How does a small helical protein hold a surface that is partly polar and partly greasy? The target, an SCP domain-containing protein from Kribbella, offers a helix rich in amides and positive charges beside strands bearing hydrophobic side chains. A binder must cover the greasy part while repaying the polar groups for the water they lose. All structures and binding effects here are computed, and none has been tested by experiment.

The target sequence: MTSTEKQLFDLIDNARVDNGCARLKQDPSLTGGARSTASDRAASGQNLNSGTGAGGNKMTAQQAYNRLMKNAQSTVLNCGLTTLGVGFDSKQTCTLLIICTDRNAWVAKFS

The starting binder, 73 residues long: NHLSPPARNLAEAKRQIKEENKMKLKEIIAFGKKTIDLMKDIKKNGGTKESLMLLLAMILHLRDMIRDYLQNA

Here is the predicted structure of the unmutated complex.
């Protein structure tokens, strides 16, 4: 897991511990799937907030976490889930090659 | 305050998202003002290929900023 992905992983894990859950184990298979989904979403700009995902222009790990807590709290705080993979990708999007931003996609996969 | 502590519950998440959205809207309005300033300059001094291309880029970027805001509102 990258240092960027770890930021969201730790936010989720710490929130779960505060909710009385055991710490999550990182799962390489879930991480691979999450990264693939994040890459597709960053590239297409579609489904950025679907499932346990969050995305937008220059979205930080904390912003992604807040969106997951709003939209997917029952999954994020489900102590019955024990493993997590976080994927992140970013695509620079430029209008007429003049004005640019970064489209960020964050995906969390639990098991 | 973009560095608030992580939200612990739904109510805290909603409050932080509301503040994030307020800041994004402020950015949209500020960029819109810059776009209007360019239009005023073109009106006063005439347009060039370069200034009209920049105006188009700013309009398209403003559309993207609004779309991003609405997707996450």
């Amino acid at each position: 897991m990258t240092s960027t992905e770890k930021q969201l992983f730790d936010l989720i894990d710490n929130a779960r511990v505060d909710n009385g859950c055991a710490r999550l184990k990182q799962d390489p298979s879930l991480t691979g799937g999450a990264r693939s989904t994040a890459s597709d979403r960053a590239a297409s700009g579609q489904n950025l907030n679907s499932g346990t995902g969050a995305g937008g222009n220059k979205m930080t790990a904390q912003q992604a976490y807040n969106r997951l807590m709003k939209n997917a709290q029952s999954t994020v705080l489900n102590c019955g889930l024990t493993t997590l993979g976080v994927g992140f990708d970013s695509k620079q999007t430029c209008t007429l090659l003049i004005i640019c931003t970064d489209r960020n996609a964050w995906v969390a996969k639990f098991s | 305050n973009h560095l608030s502590p992580p939200a612990r519950n739904l109510a805290e998440a909603k409050r932080q998202i509301k503040e994030e959205n307020k800041m994004k809207l402020k950015e949209i309005i500020a960029f819109g003002k810059k776009t209007i300033d360019l239009m005023k300059d073109i009106k006063k001094n005439g347009g060039t290929k370069e200034s009209l291309m920049l105006l188009l880029a700013m309009i398209l970027h403003l559309r993207d900023m609004i779309r991003d805001y609405l997707q996450n509102a």

The binder's first helix lies along the target's helix, and its second reaches the strands. Each trial is compared with the parent sequence, the best design up to that point.

## Trial 1: Position 73

What does Ala73→Gln do at the binder's tip, where alanine only grazes the target's Arg67 and Lys70? The swap is computed to be favorable and is kept. Gln73 makes a hydrogen bond with the target's Lys70 that involves the backbone, perhaps steadying the chain end, while the binder's Asp68 loses contact with the target's Gly56.

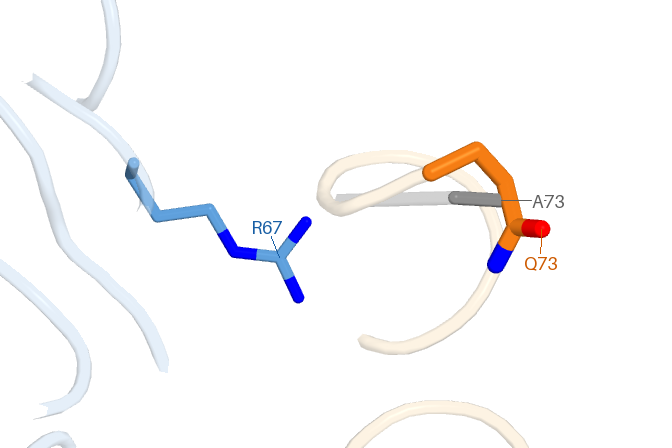
Ala73→Gln near the target's Arg67, with the old side chain gray, the new one orange and target residues blue. The close-ups each come from a single predicted structure, whose polar contacts are dashed; some don't hold up in repeat predictions, and the text doesn't count them.

## Trial 2: Positions 17 and 64

How do Ile17→Ala and Asp64→Glu fare together? Ile17 rests against the target's Asn66, Arg67 and Lys70, and Asp64 hydrogen-bonds to its Asn57.

The pair comes out behind in the prediction. Glu64 keeps the bond, but Ala17 hardly reaches the target, and Gln73 loses its new bond. Isoleucine can cover the carbon stems of arginine and lysine, so its loss is a plausible cause, though neither swap is tested alone.

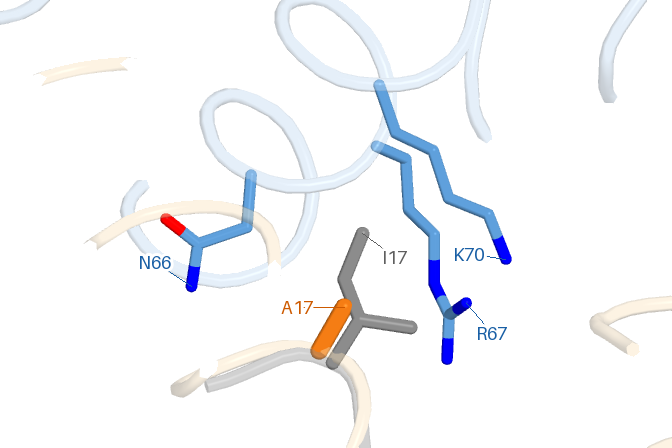
Ile17→Ala beside the target's Asn66, Arg67 and Lys70.

## Trial 3: Positions 35 and 71

What follows from Thr35→Ile with Gln71→Asn? Thr35 has no lasting contact with the target, while Gln71 shares a backbone hydrogen bond with the target's Asn49.

Predicted binding is essentially unchanged, and the parent sequence stays. Ile35 remains off the interface, and Asn71 keeps the bond, which probably depends little on side-chain length.

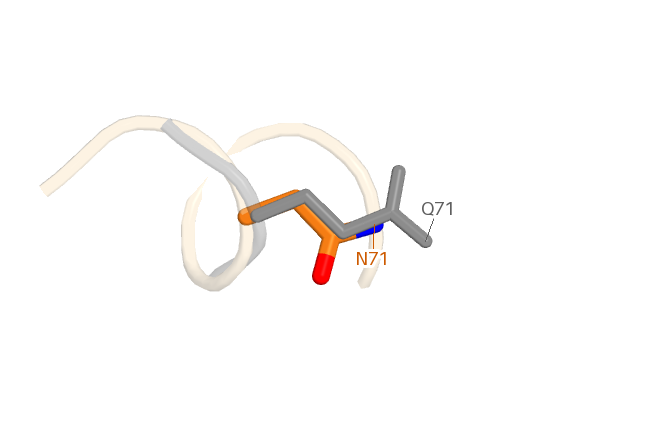
Gln71→Asn, with no target residue close enough to draw.

## Trial 4: Positions 13 and 20

Where do Ala13→Gly and Glu20→Asn lead? Ala13 brushes the target's Asn66 and Met69. Glu20 lies against the target's Gln63, hydrogen-bonds to its Asn66 and forms a salt bridge with its Arg67.

This variant is predicted to bind far worse, and no reliable bound arrangement emerges. Asparagine lacks the charge for a salt bridge, and glycine tends to loosen a helix. Either or both could be responsible.

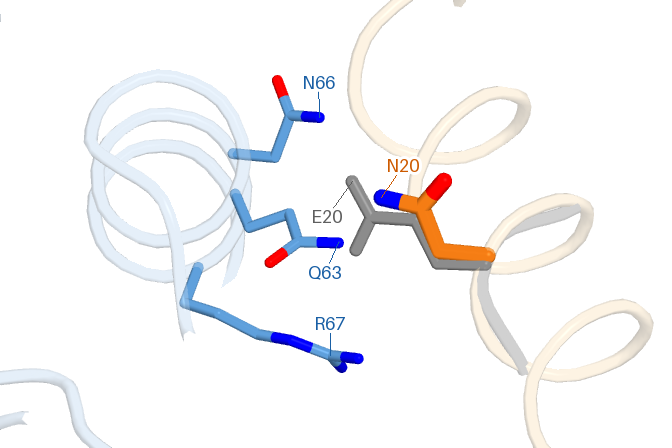
Glu20→Asn laid onto the earlier design's pose, with the target's Gln63, Asn66 and Arg67.

## Trial 5: Position 16

What happens with Gln16→Gly, which removes a side chain that hydrogen-bonds to the target's Gln62 and Asn66 and leans on the latter?

The prediction comes out level, so the swap is not kept. Gly16 just skims Asn66. The binder's Glu20 and Gln73 each lose a hydrogen bond, while its Asn72 settles against the target's Arg67. Exposed hydrogen bonds may be worth little here, since water can replace them.

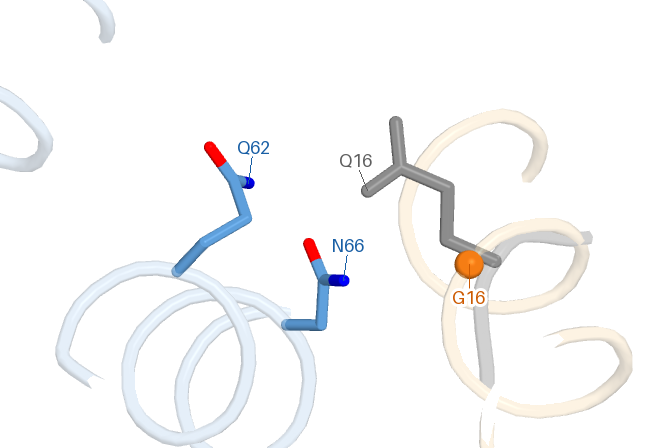
Gln16→Gly beside the target's Gln62 and Asn66.

## Trial 6: Positions 16 and 22

And if Gln16→Gly comes with Lys22→Glu? Gln16 again starts out bonded to the target's Gln62 and Asn66, while Lys22 has no regular partner on the target.

Together they come out ahead in the prediction, and both enter the parent sequence. The contacts shift as in trial 5, and the binder's Asn9 also gains a hydrogen bond to the target's Asn19. Since Gly16 alone is neutral, Glu22 appears to help in this setting. It stays off the interface, so any effect is presumably indirect, perhaps through overall charge.

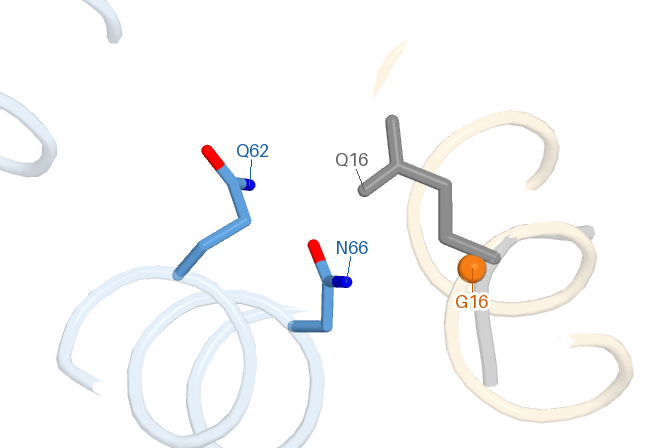
Gln16→Gly, one of this trial's two swaps, with the target's Gln62 and Asn66.

## Trial 7: Position 41

Does Asp41→Ser matter, at a position with no steady target contact? It makes no appreciable difference to predicted binding and is set aside. Serine also stays clear of the target, which seems indifferent to this particular charge.

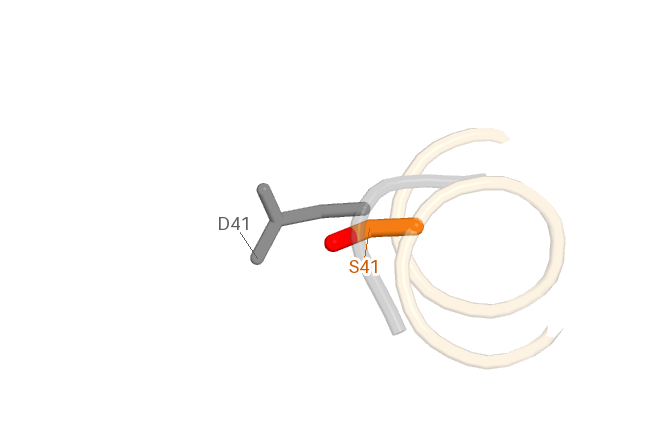
Asp41→Ser, with no target residue near enough to show.

## Trial 8: Position 61

What does His61→Gln do where the histidine ring lies against Ile99 and Thr101 on the target's strands?

The swap is computed to be unfavorable. Gln61 still meets Ile99 but loses Thr101. Both side chains are polar, so the difference may be shape, with a flat ring spanning two neighbors better than a flexible amide.

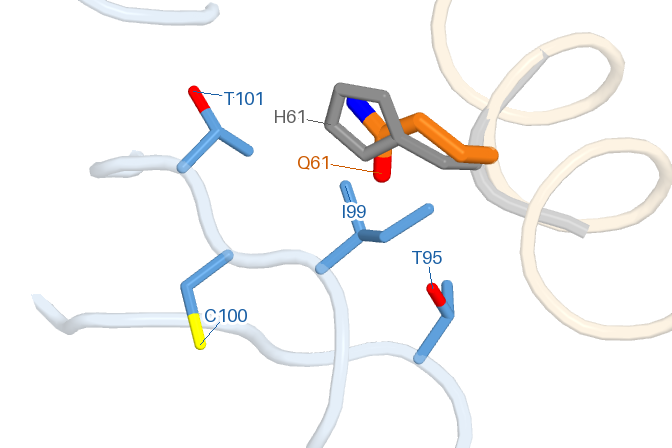
His61→Gln with the target's Thr95, Ile99, Cys100 and Thr101.

## Trial 9: Position 17

How does Ile17→Met, one hydrophobic side chain for another, play out against the target's Asn66, Arg67 and Lys70?

The design falls far behind in the prediction, although Met17 touches all three. Further along the helix, the binder's Asn9 loses the target's Asn19 and Met69, and Leu10 loses the target's Lys70, while Pro5 picks up the target's Asp18. Compact, branched isoleucine probably seats this helix in a way that neither longer methionine nor smaller alanine reproduces.

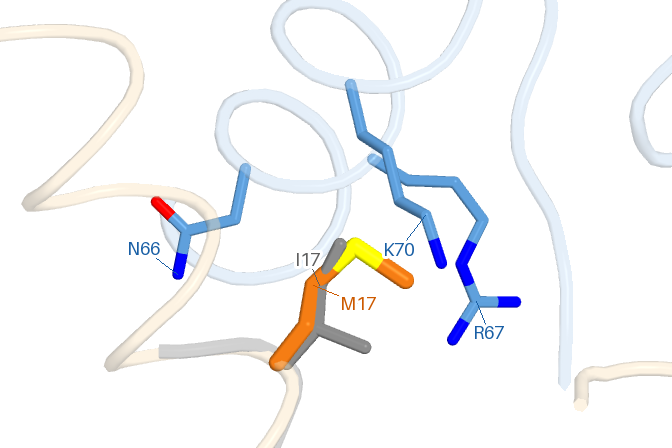
Ile17→Met against the target's Asn66, Arg67 and Lys70.

## Trial 10: Positions 57 and 61

What comes of Ala57→Met with His61→Ile? Ala57 nestles among the target's Leu96, Ile98 and Ile99 and has a backbone hydrogen bond with its Thr95. His61 spans the target's Ile99 and Thr101.

The variant is predicted to bind worse. Met57 keeps the hydrophobic neighbors but not the bond, and the binder's Leu56 slips off Leu96, which suggests crowding. Ile61 misses Thr101, just as glutamine does, so either swap could contribute.

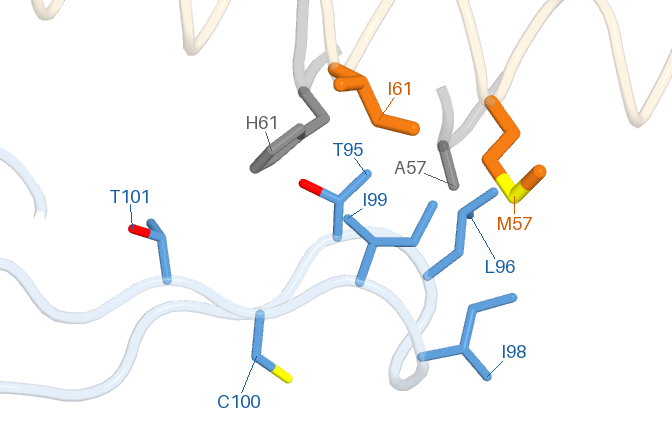
Ala57→Met and His61→Ile with the target's Thr95, Leu96 and Ile98 through Thr101.

## Trial 11: Positions 71 and 72

How do Gln71→Tyr and Asn72→Tyr sit at the end of the second helix? Gln71 touches the target's Leu48, Asn72 bonds with its Asn49 and Arg67, and both hydrogen-bond to the backbone of its Gly55.

The pair is computed to be unfavorable. Tyr71 only grazes Asn49, and Tyr72 keeps the Gly55 and Arg67 bonds but merely rests against Asn49. The binder's Ala57 loses its bond with the target's Thr95, and Asp64 and Asp68 lose theirs to the target's Asn57. The two bulky rings may displace the helix.

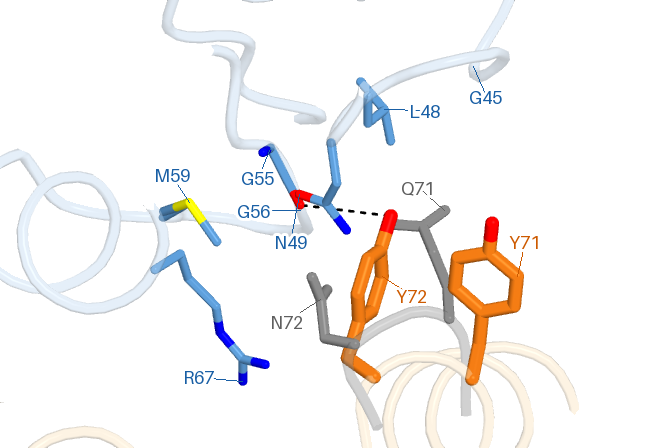
Gln71→Tyr and Asn72→Tyr among target residues including Leu48, Asn49, Gly55 and Arg67.

## Trial 12: Position 20

What is the effect of Glu20→Arg, where glutamate lies against the target's Gln63 and pairs with its Arg67?

Predicted binding is far worse, with no trustworthy placement of the binder. The swap puts one positive charge opposite another. Together with trial 4, this suggests that the salt bridge is an anchor, since both variants lacking it lose a well-defined binding mode.

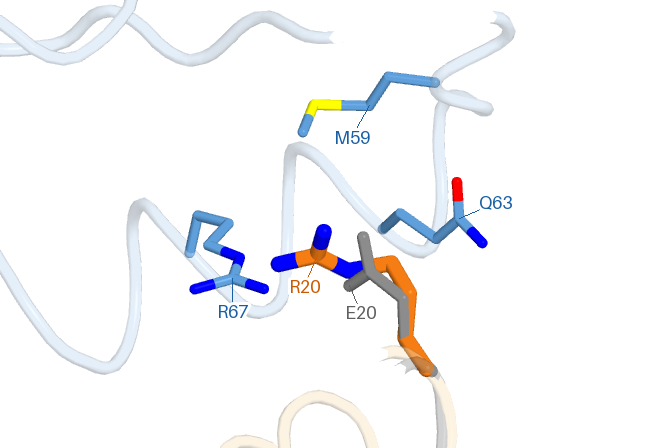
Glu20→Arg laid onto the earlier design's pose, with the target's Met59, Gln63 and Arg67.

## Trial 13: Position 58

How does the target's Ile99 respond to Met58→Tyr, when it is that methionine's only partner? The prediction hardly moves, and methionine stays. Tyr58 also lies against Ile99, though the binder's Ala57 loses contact with it. Either large side chain can apparently cover this spot.

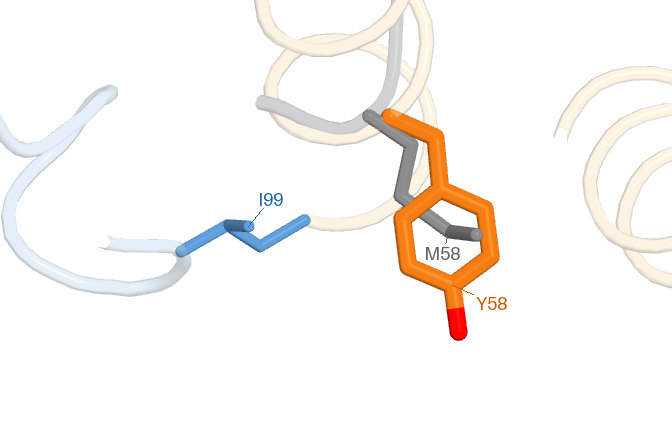
Met58→Tyr beside the target's Ile99.

## Trial 14: Position 68

What does the extra carbon of Asp68→Glu change? Aspartate rests on the target's Asn57 and hydrogen-bonds to its backbone.

The swap is computed to be neutral and is not kept. Glu68 preserves the bond, and the binder's Lys24 gains one to the same residue's backbone, while Asn21, Ala57 and Asp64 each lose one. These changes may roughly cancel.

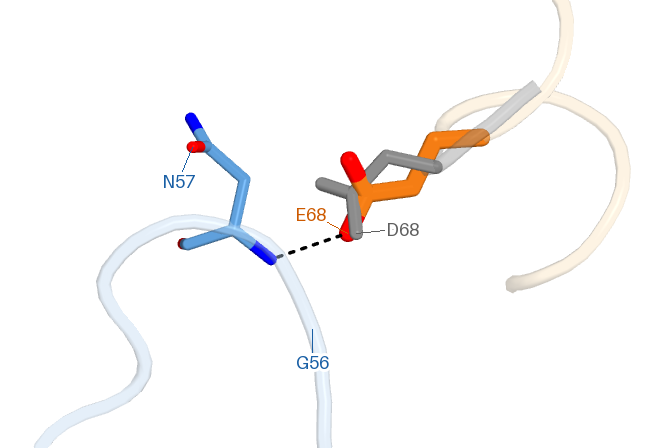
Asp68→Glu near the target's Gly56 and Asn57.

## Trial 15: Position 70

What about Leu70→Lys in the binder, where leucine makes no sustained contact with the target?

It is predicted to bind better and joins the parent sequence. The new lysine finds no partner either, and the binder loses hydrogen bonds from Ala57 to the target's Thr95 and from Asn72 to its Asn49 and Gly55. The contacts do not explain the gain, though lysine may suit an exposed helix position better.

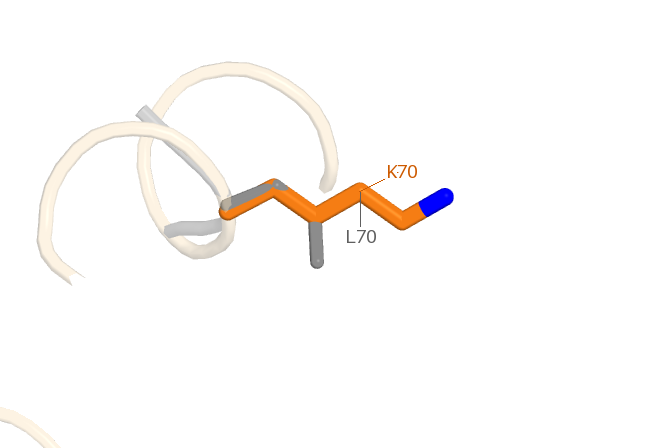
The binder's Leu70→Lys, with no target residue close enough to draw.

## Trial 16: Positions 6 and 68

How do Pro6→Gly and Asp68→Val combine? Pro6 touches the target's Leu77 and has a backbone hydrogen bond with the target's Gln73. Asp68 bonds to the backbone of the target's Asn57.

The combination comes out behind in the prediction. Gly6 keeps its bond and adds one with the target's Asn19, but leaves Leu77. Val68 makes no steady contact, and Lys24 gains a bond to Asn57 as Asp64 loses one. Losing either proline's rigid ring or aspartate's hydrogen bond could account for the result.

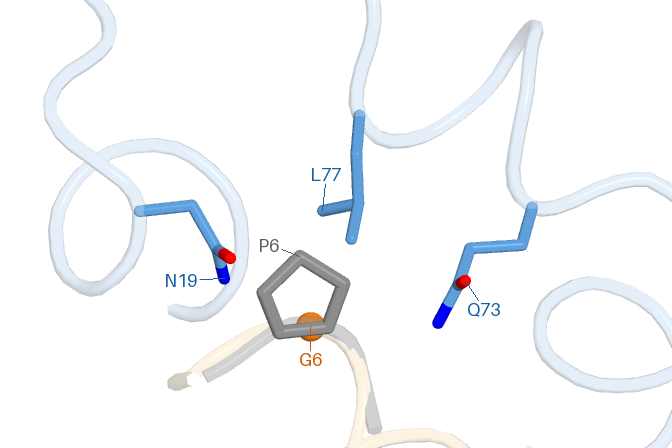
Pro6→Gly with the target's Asn19, Gln73 and Leu77.

## Trial 17: Positions 22 and 41

What do Glu22→Lys and Asp41→Ser do, when neither old residue steadily touches the target?

The prediction is about even, and the parent sequence stands. Neither new residue makes a lasting contact. Since lysine returns at no evident cost here, the apparent benefit of Glu22 in trial 6 is uncertain or depends on the surrounding sequence.

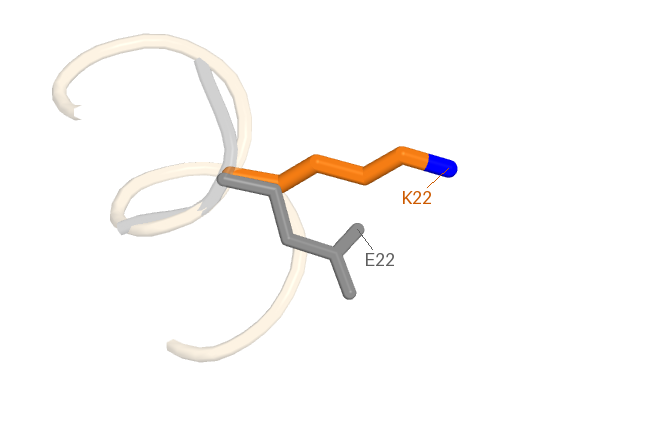
Glu22→Lys, with no target residue near enough to show.

## The design and its target

The best design carries Gln16→Gly, Lys22→Glu, Leu70→Lys and Ala73→Gln. It is predicted to bind far better than the start, with a confidently modeled interface.

Its sequence: NHLSPPARNLAEAKRGIKEENEMKLKEIIAFGKKTIDLMKDIKKNGGTKESLMLLLAMILHLRDMIRDYKQNQ

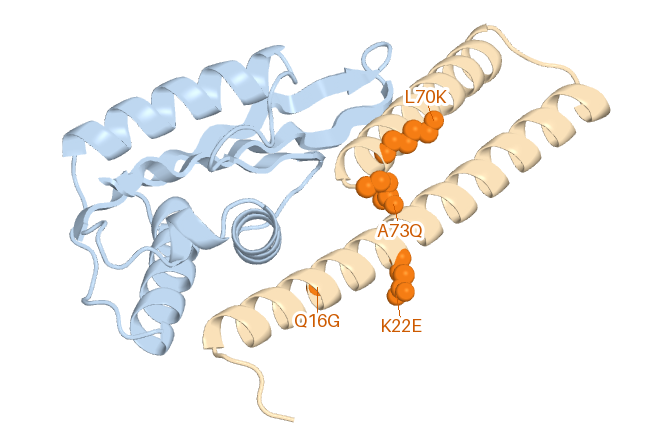
The final complex, with the target pale blue, the binder pale orange and side chains that differ from the start as orange spheres.

So what does this target want? On the binder's first helix, the predictions most strongly favor negatively charged Glu20 opposite the target's Arg67, and branched Ile17 against its Asn66, Arg67 and Lys70. On the second, they favor the His61 ring across the target's Ile99 and Thr101. With less certainty, since the evidence comes from paired swaps, they favor small Ala57 in the hydrophobic patch, an acidic residue at 68 facing the target's Asn57, Pro6 on its Leu77, and amides at 71 and 72.

Positions 16 and 58 tolerate the swaps tried, and gains can come from the margins, as with Gln73 and the binder's Lys70. The predictions argue against positive charge at 20, methionine at 17, glutamine at 61 and paired tyrosines at 71 and 72.